# Designing a minibinder against a bacterial DUF6876 domain

The binder covers a helix face on a bacterial DUF6876 domain-containing protein, together with the strand edge and loops that flank it. It is a 69-residue minibinder that meets this surface with its own strands and loops. All complexes here are computer models, and every binding outcome is a prediction drawn from them.

Target: MKGHKMHLEIQDLSQFTGTQYWYKNSLFPGYTYTDGVKYVATQANAYWLMDAILSHQLIPKVKRELFQQWTLTLTENSAAVLVCDDGNDNVVMQIHIAFTDFPLSEIKMYLTNKVLLLPSEY

Starting binder: DDDDDDDDVFTVHLNANRGRGYYIVLVYKDGDDWVIVVVQSSGGESREKVIRRVKTLADALAIVAEVLQ

Mutations are always in the binder, and the residues they contact belong to the target. Each mutant is built on, and compared with, the running best, initially the starting binder.

## The helix face around Ser55 and His56

The first mutant is I24L + L26Y + Y28H + E48N. Ile24 rests on target Asp51 and Ala52, Leu26 on Ser55, His56 and Ile59, and Tyr28 on Leu58, Ile59 and Pro60; Glu48 grazes Leu27. The set is predicted to be severely damaging. Tyr26 adds a backbone hydrogen bond to Ser55, but His28 misses Pro60 and binder Thr11 loses its packing. The bulky tyrosine may crowd its neighbor.

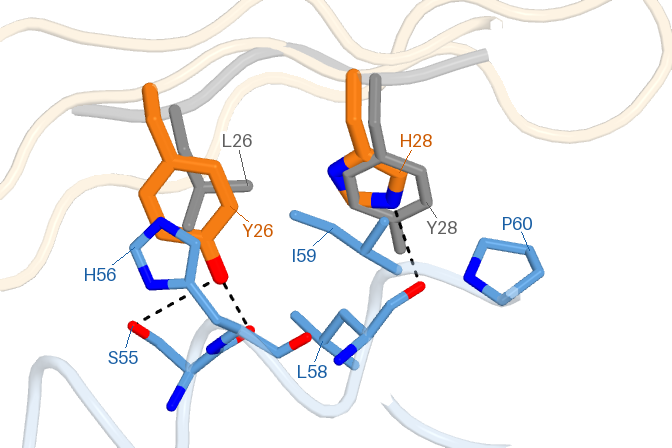
L26Y + Y28H beside target Ser55, His56, Leu58, Ile59 and Pro60, with old side chains gray, new ones orange and target residues blue. Here and below, any dashes link polar atoms that lie close in one sampled model; the description keeps to bonds found in a majority of the models.

D6R + A16N + L26S + E48D alters Leu26 and Glu48 again, along with Asp6, which forms a salt bridge with target Lys61, and Ala16, which pairs with the Phe99 backbone. The prediction is heavy damage. Both of those links vanish, and Ser26 only brushes His56, probably being too small and polar to cover the helix.

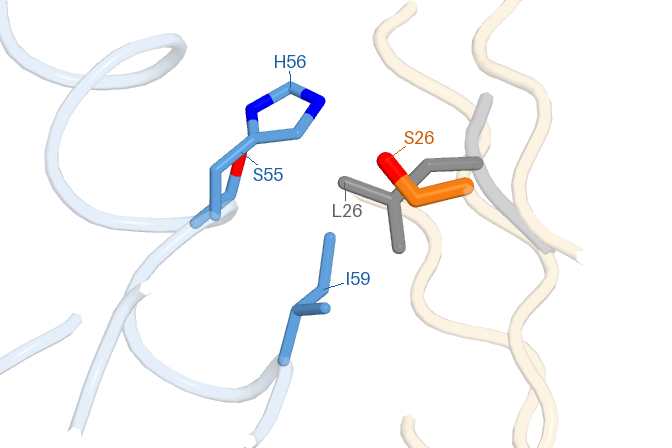
L26S near target Ser55, His56 and Ile59.

T11I + A16R + I24V + D30W changes Ala16, Ile24, Asp30 at the fringe of target Pro60, and Thr11, which hydrogen-bonds to His56 and packs against Ile95. This too is predicted to be very damaging. Arg16 reaches Asp101 and Trp30 meets Pro60, but Val24 loses Asp51 and Ile11 makes no lasting contact. Removing the hydroxyl that serves His56 plausibly contributes.

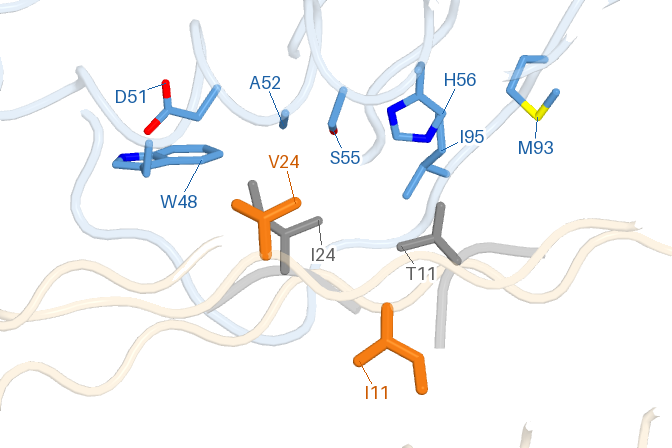
I24V + T11I near target Asp51, Ala52, His56 and Ile95.

## The flanks at Leu58 and Leu27

In H13I + N15P + Y28W + R47P, His13 starts without a stable partner and Asn15 skims target Ala98 and Phe99. Tyr28 hydrogen-bonds to the Leu58 backbone, while Arg47 engages Ser26, Leu27 and Asp51. The mutant is predicted to be advantageous and becomes the running best.

The binder repositions. Ile13 packs on target Ile95 and Ile97 and pairs with the backbone of His96 and Ala98; Trp28 covers Leu58, Ile59 and Pro60; Pro47 rests on Leu27 and Asp51. Isoleucine suits a hydrophobic strand edge, and such gains may outweigh the lost polar bonds, though no single mutation can be credited.

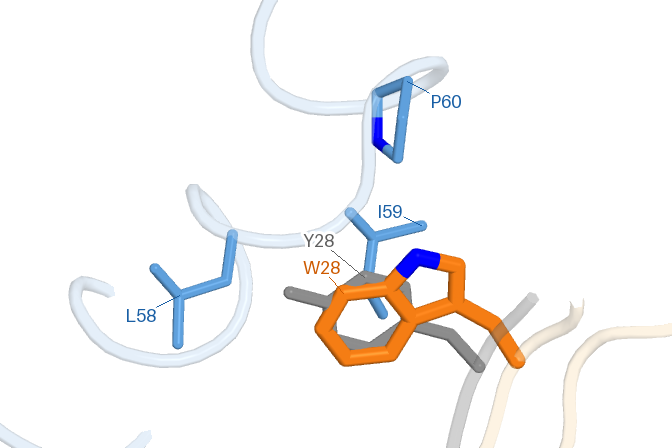
Y28W beside target Leu58, Ile59 and Pro60.

D6G + D8A + E45D + K49R replaces two aspartates that now lack partners, plus Glu45, which bonds to target Ser26 and Tyr47, and Lys49, which holds Leu27 and Phe28. Severe damage is predicted. In a shifted pose, Asp45 detaches and Arg49 keeps only Phe28. Even with charge conserved, side-chain reach may matter here.

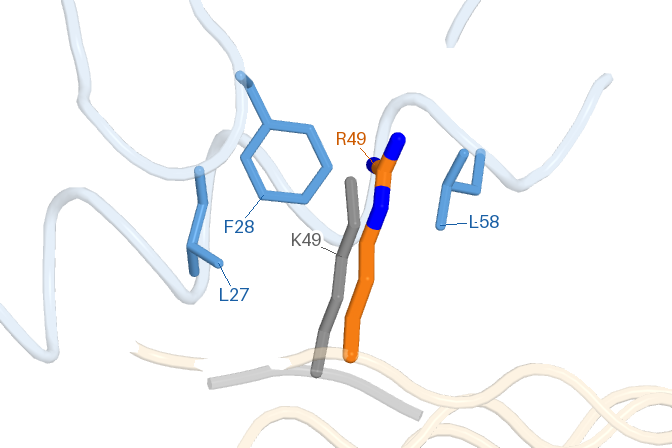
K49R near target Leu27, Phe28 and Leu58.

L26W + S42L + G44L + E48R involves Leu26 on the helix, Ser42, which pairs with the target Trp48 backbone, and the lightly touching Gly44 and Glu48. It is predicted to be strongly damaging. Trp26 adds contact with Leu58, but the binder moves, Leu42 disengages, and binder Val9 leaves Ile59 and Met93. A large ring at 26 again appears to displace neighbors.

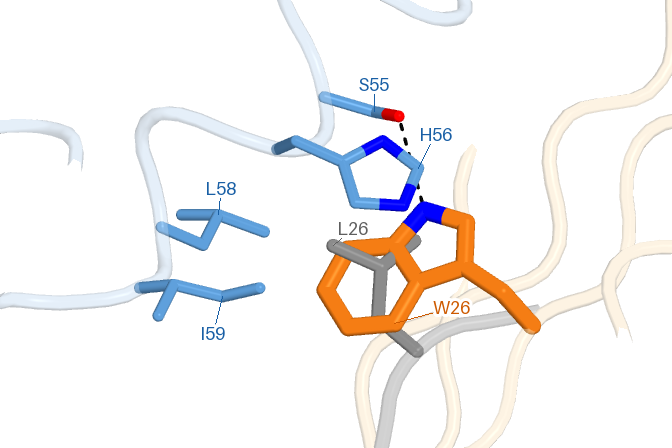
L26W against target Ser55, His56, Leu58 and Ile59.

Val39, Pro47 and, faintly, Glu48 all touch target Leu27; V39K + E45K + P47D + E48H replaces them along with Glu45. The models rate this as highly damaging. Lys39 gains a salt bridge to Asp51 and Asp47 bonds to Ser26, but the pose moves and Lys45 loses Tyr47. New polar bonds apparently fail to repay the lost packing.

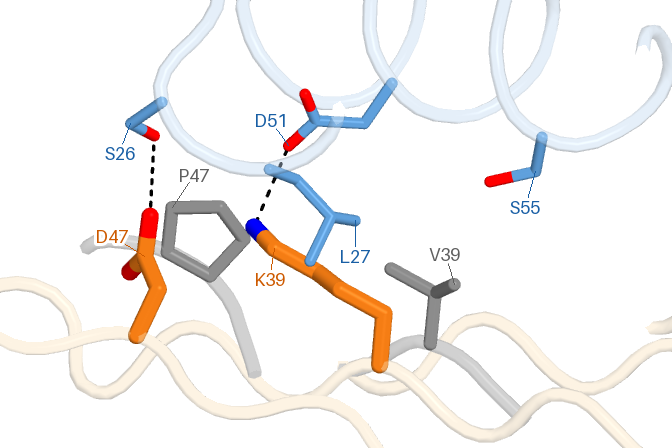
V39K + P47D near target Ser26, Leu27 and Asp51.

## The strand edge and Trp48

I13L + P15M + Y22F + E45M changes Ile13 on the target strand, Pro15 near Phe99, Tyr22 on Trp48 and Thr100, and Glu45 on Tyr47. The predicted effect is severely damaging. Met15 packs on Phe99, but Phe22 loses Thr100, Met45 detaches, and Leu13 keeps its packing without the backbone pairing. Isoleucine's branching near the backbone may better support a strand.

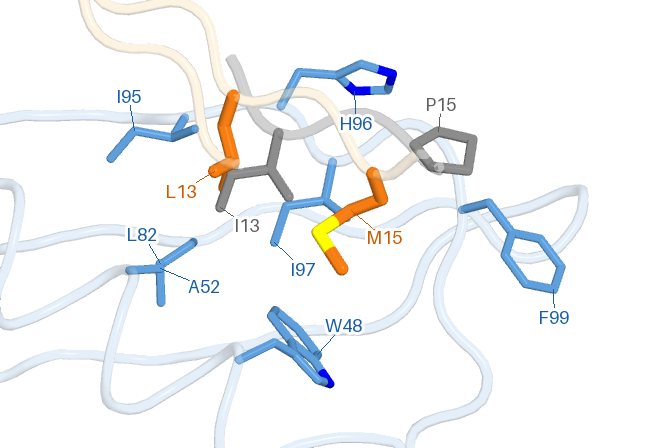
I13L + P15M near target Ile95, His96, Ile97 and Phe99.

V12S + L14M + Y22R + L26I alters Tyr22, Leu26 and two residues that merely skim the target strand, Val12 and Leu14. It is predicted to be tolerated, with no clear change, so the running best stays. Ile26 preserves the helix contacts. Arg22 loses Trp48, but a shift brings binder Ala16 and Arg18 onto Phe99, perhaps compensating.

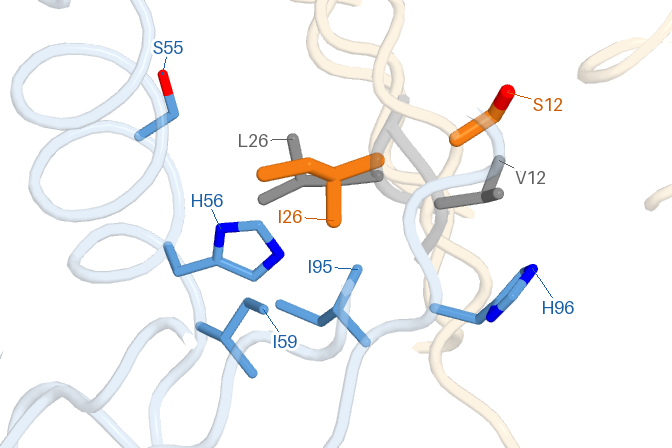
L26I + V12S near target Ser55, His56, Ile59, Ile95 and His96.

D6N + T11D + I24M + G44E changes the unpartnered Asp6, Thr11 on target His56 and Ile95, Ile24 on Asp51 and Ala52, and Gly44 near Tyr47. The prediction is damaging. Asp11 keeps the hydrogen bond to His56 but stops packing on it, Met24 retains its partners, and Glu44 has none. Placing a charge beside hydrophobic Ile95 may be costly.

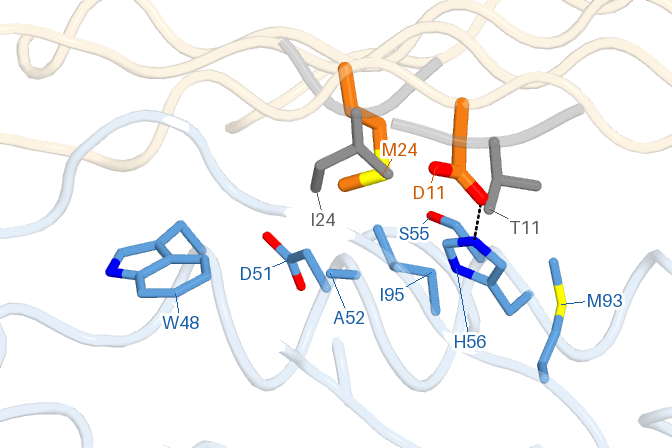
I24M + T11D near target Asp51, Ala52, His56 and Ile95.

## The hydrophobic patch at Leu58 and Ile59

W28P + V37H + S42E + E48R replaces Trp28 and Val37, both on target Leu58, as well as Ser42 at Trp48 and the peripheral Glu48. A heavily damaging result is predicted. His37 still reaches Leu58, but Pro28 and Glu42 lose their contacts. Proline cannot cover the patch as a ring of tryptophan's size does, and probably disturbs the strand.

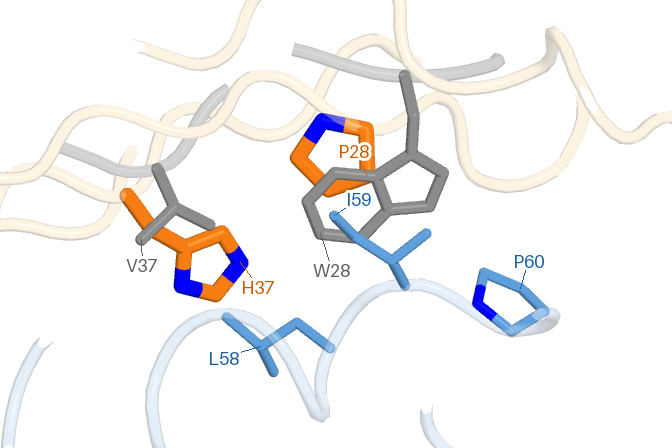
W28P + V37H near target Leu58, Ile59 and Pro60.

For V9P + V37L + G43S + P47R, Val9 begins on target Ile59 and Met93, Val37 on Leu58, Gly43 loosely near Tyr47, and Pro47 on Leu27 and Asp51. The combination is predicted to be tolerated, leaving the running best unchanged. Pro9 keeps its partners and adds Lys61, Leu37 switches to Ser55, and Arg47 regains its polar bonds. Binder Trp28 loses Pro60 and Val39 loses Leu27, so gains and losses may cancel.

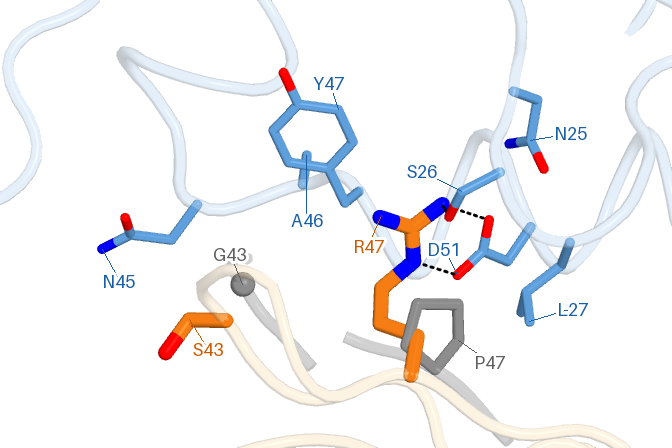
P47R + G43S near target Ser26, Leu27, Tyr47 and Asp51.

T11S + L26V + V37L + E48R revisits Thr11 and Leu26, which share target His56, Val37 on Leu58, and Glu48 beside Leu27. Predicted to be advantageous, it becomes the running best. Ser11 gives up Ile95 but still bonds to and packs on His56. Val26 keeps all of leucine's partners, Leu37 spans Ser55 and Leu58, and Arg48 stays peripheral. Smaller side chains may let the sheet settle against the helix, and binder Ala16 now reaches Trp48.

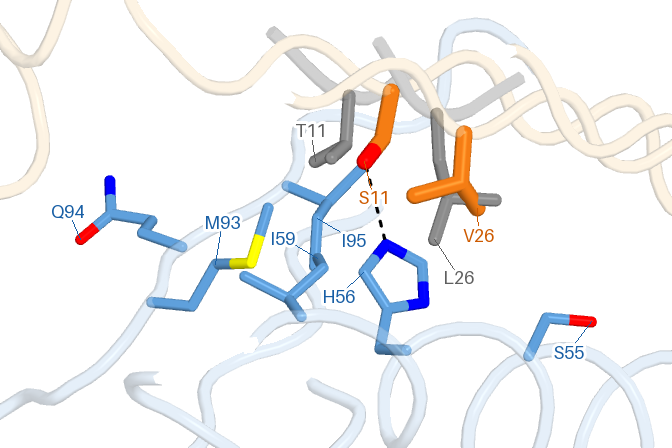
T11S + L26V near target Ser55, His56, Ile59 and Ile95.

## The loops around the helix

D8R + S11T + N17R + P47R changes the unpartnered Asp8, Ser11 on target His56, Pro47 on Leu27, and Asn17, which bonds to the backbone of Phe99 and Asp101. This mutant is predicted to be damaging. Thr11 recovers Ile95 and Arg47 bridges to Asp51, yet Arg17 detaches, and binder Asp6 loses its restored salt bridge to Lys61. Since arginine at 47 appears in a tolerated mutant, losing asparagine's backbone bonds is a likelier cause.

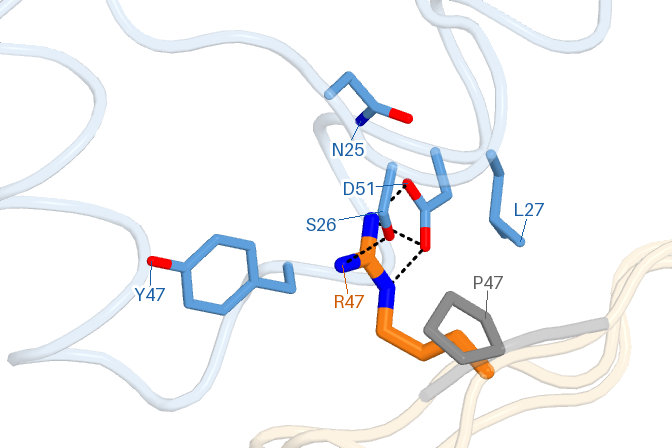
P47R near target Ser26, Leu27 and Asp51.

In D4Y + P15E + Y22L + P47L, Asp4 starts free and Pro47 rests on target Leu27. Pro15 now packs on Trp48, Ile97 and Thr100, and Tyr22 on Trp48 and Asp51. The models predict severe damage. Glu15 and Leu47 retain only glancing contacts, Leu22 loses Asp51, and the shifted binder pulls Ile13 and Ala16 off Trp48. Glutamate probably suits this largely hydrophobic site poorly.

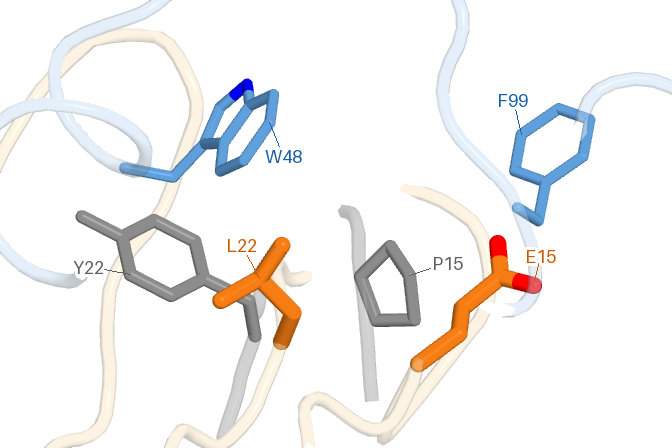
P15E + Y22L near target Trp48 and Phe99, with the old binder laid onto the new pose.

D6T + V9L + R18F + R48A alters Asp6 at target Lys61, Val9 on Ile59 and Met93, Arg18, with its backbone bond to Asp101, and the peripheral Arg48. The outcome is predicted to be damaging. Leu9 keeps its partners, but Thr6 and Phe18 lose theirs. As the pose shifts, binder Ile13 regains backbone pairing but leaves Trp48 and Ala52, suggesting that pairing alone is insufficient.

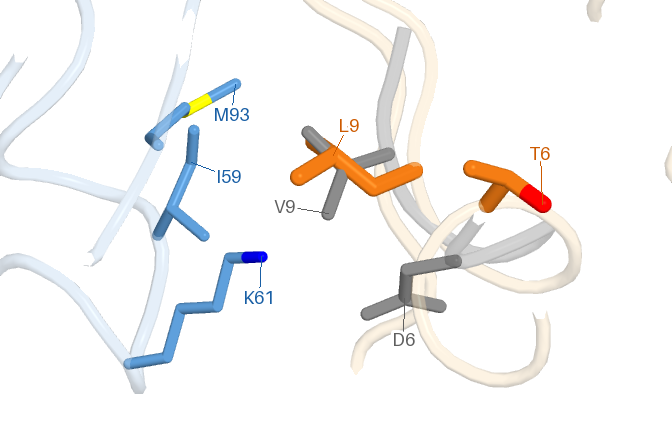
V9L + D6T near target Ile59, Lys61 and Met93.

## What the target asks of a binder

The best design overall carries H13I + N15P + Y28W + R47P and T11S + L26V + V37L + E48R. It is predicted to improve on the start, with a confidently modeled interface.

Final binder: DDDDDDDDVFSVILPANRGRGYYIVVVWKDGDDWVILVVQSSGGESPRKVIRRVKTLADALAIVAEVLQ

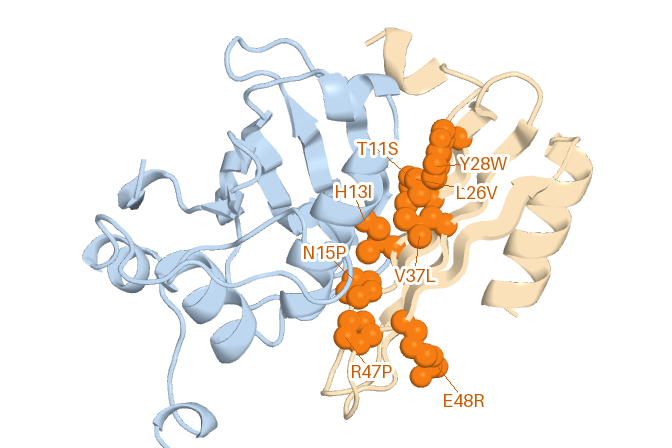
The whole final complex, with the target pale blue, the binder pale orange and side chains that differ from the start as orange spheres.

Because mutations always come in groups, individual preferences remain inferences. The predictions favor a hydrophobic center: binder Ile13 and Pro15 against target Trp48 and Ile97, Ile24 over Ala52, a compact aliphatic residue at 26 against Ser55, His56 and Ile59, and Trp28 and Leu37 over Leu58.

Around it, they favor a small hydroxyl at binder position 11 for target His56, Asp6 for Lys61, Asn17 for the Phe99 and Asp101 backbone, and Lys49 for Leu27 and Phe28. They also favor keeping binder Ser42 and Glu45, whose replacements all occur in severely damaging mutants. They disfavor aromatics or serine at 26, proline at 28, acidic residues at 11 or 15, and new salt bridges gained at the expense of packing.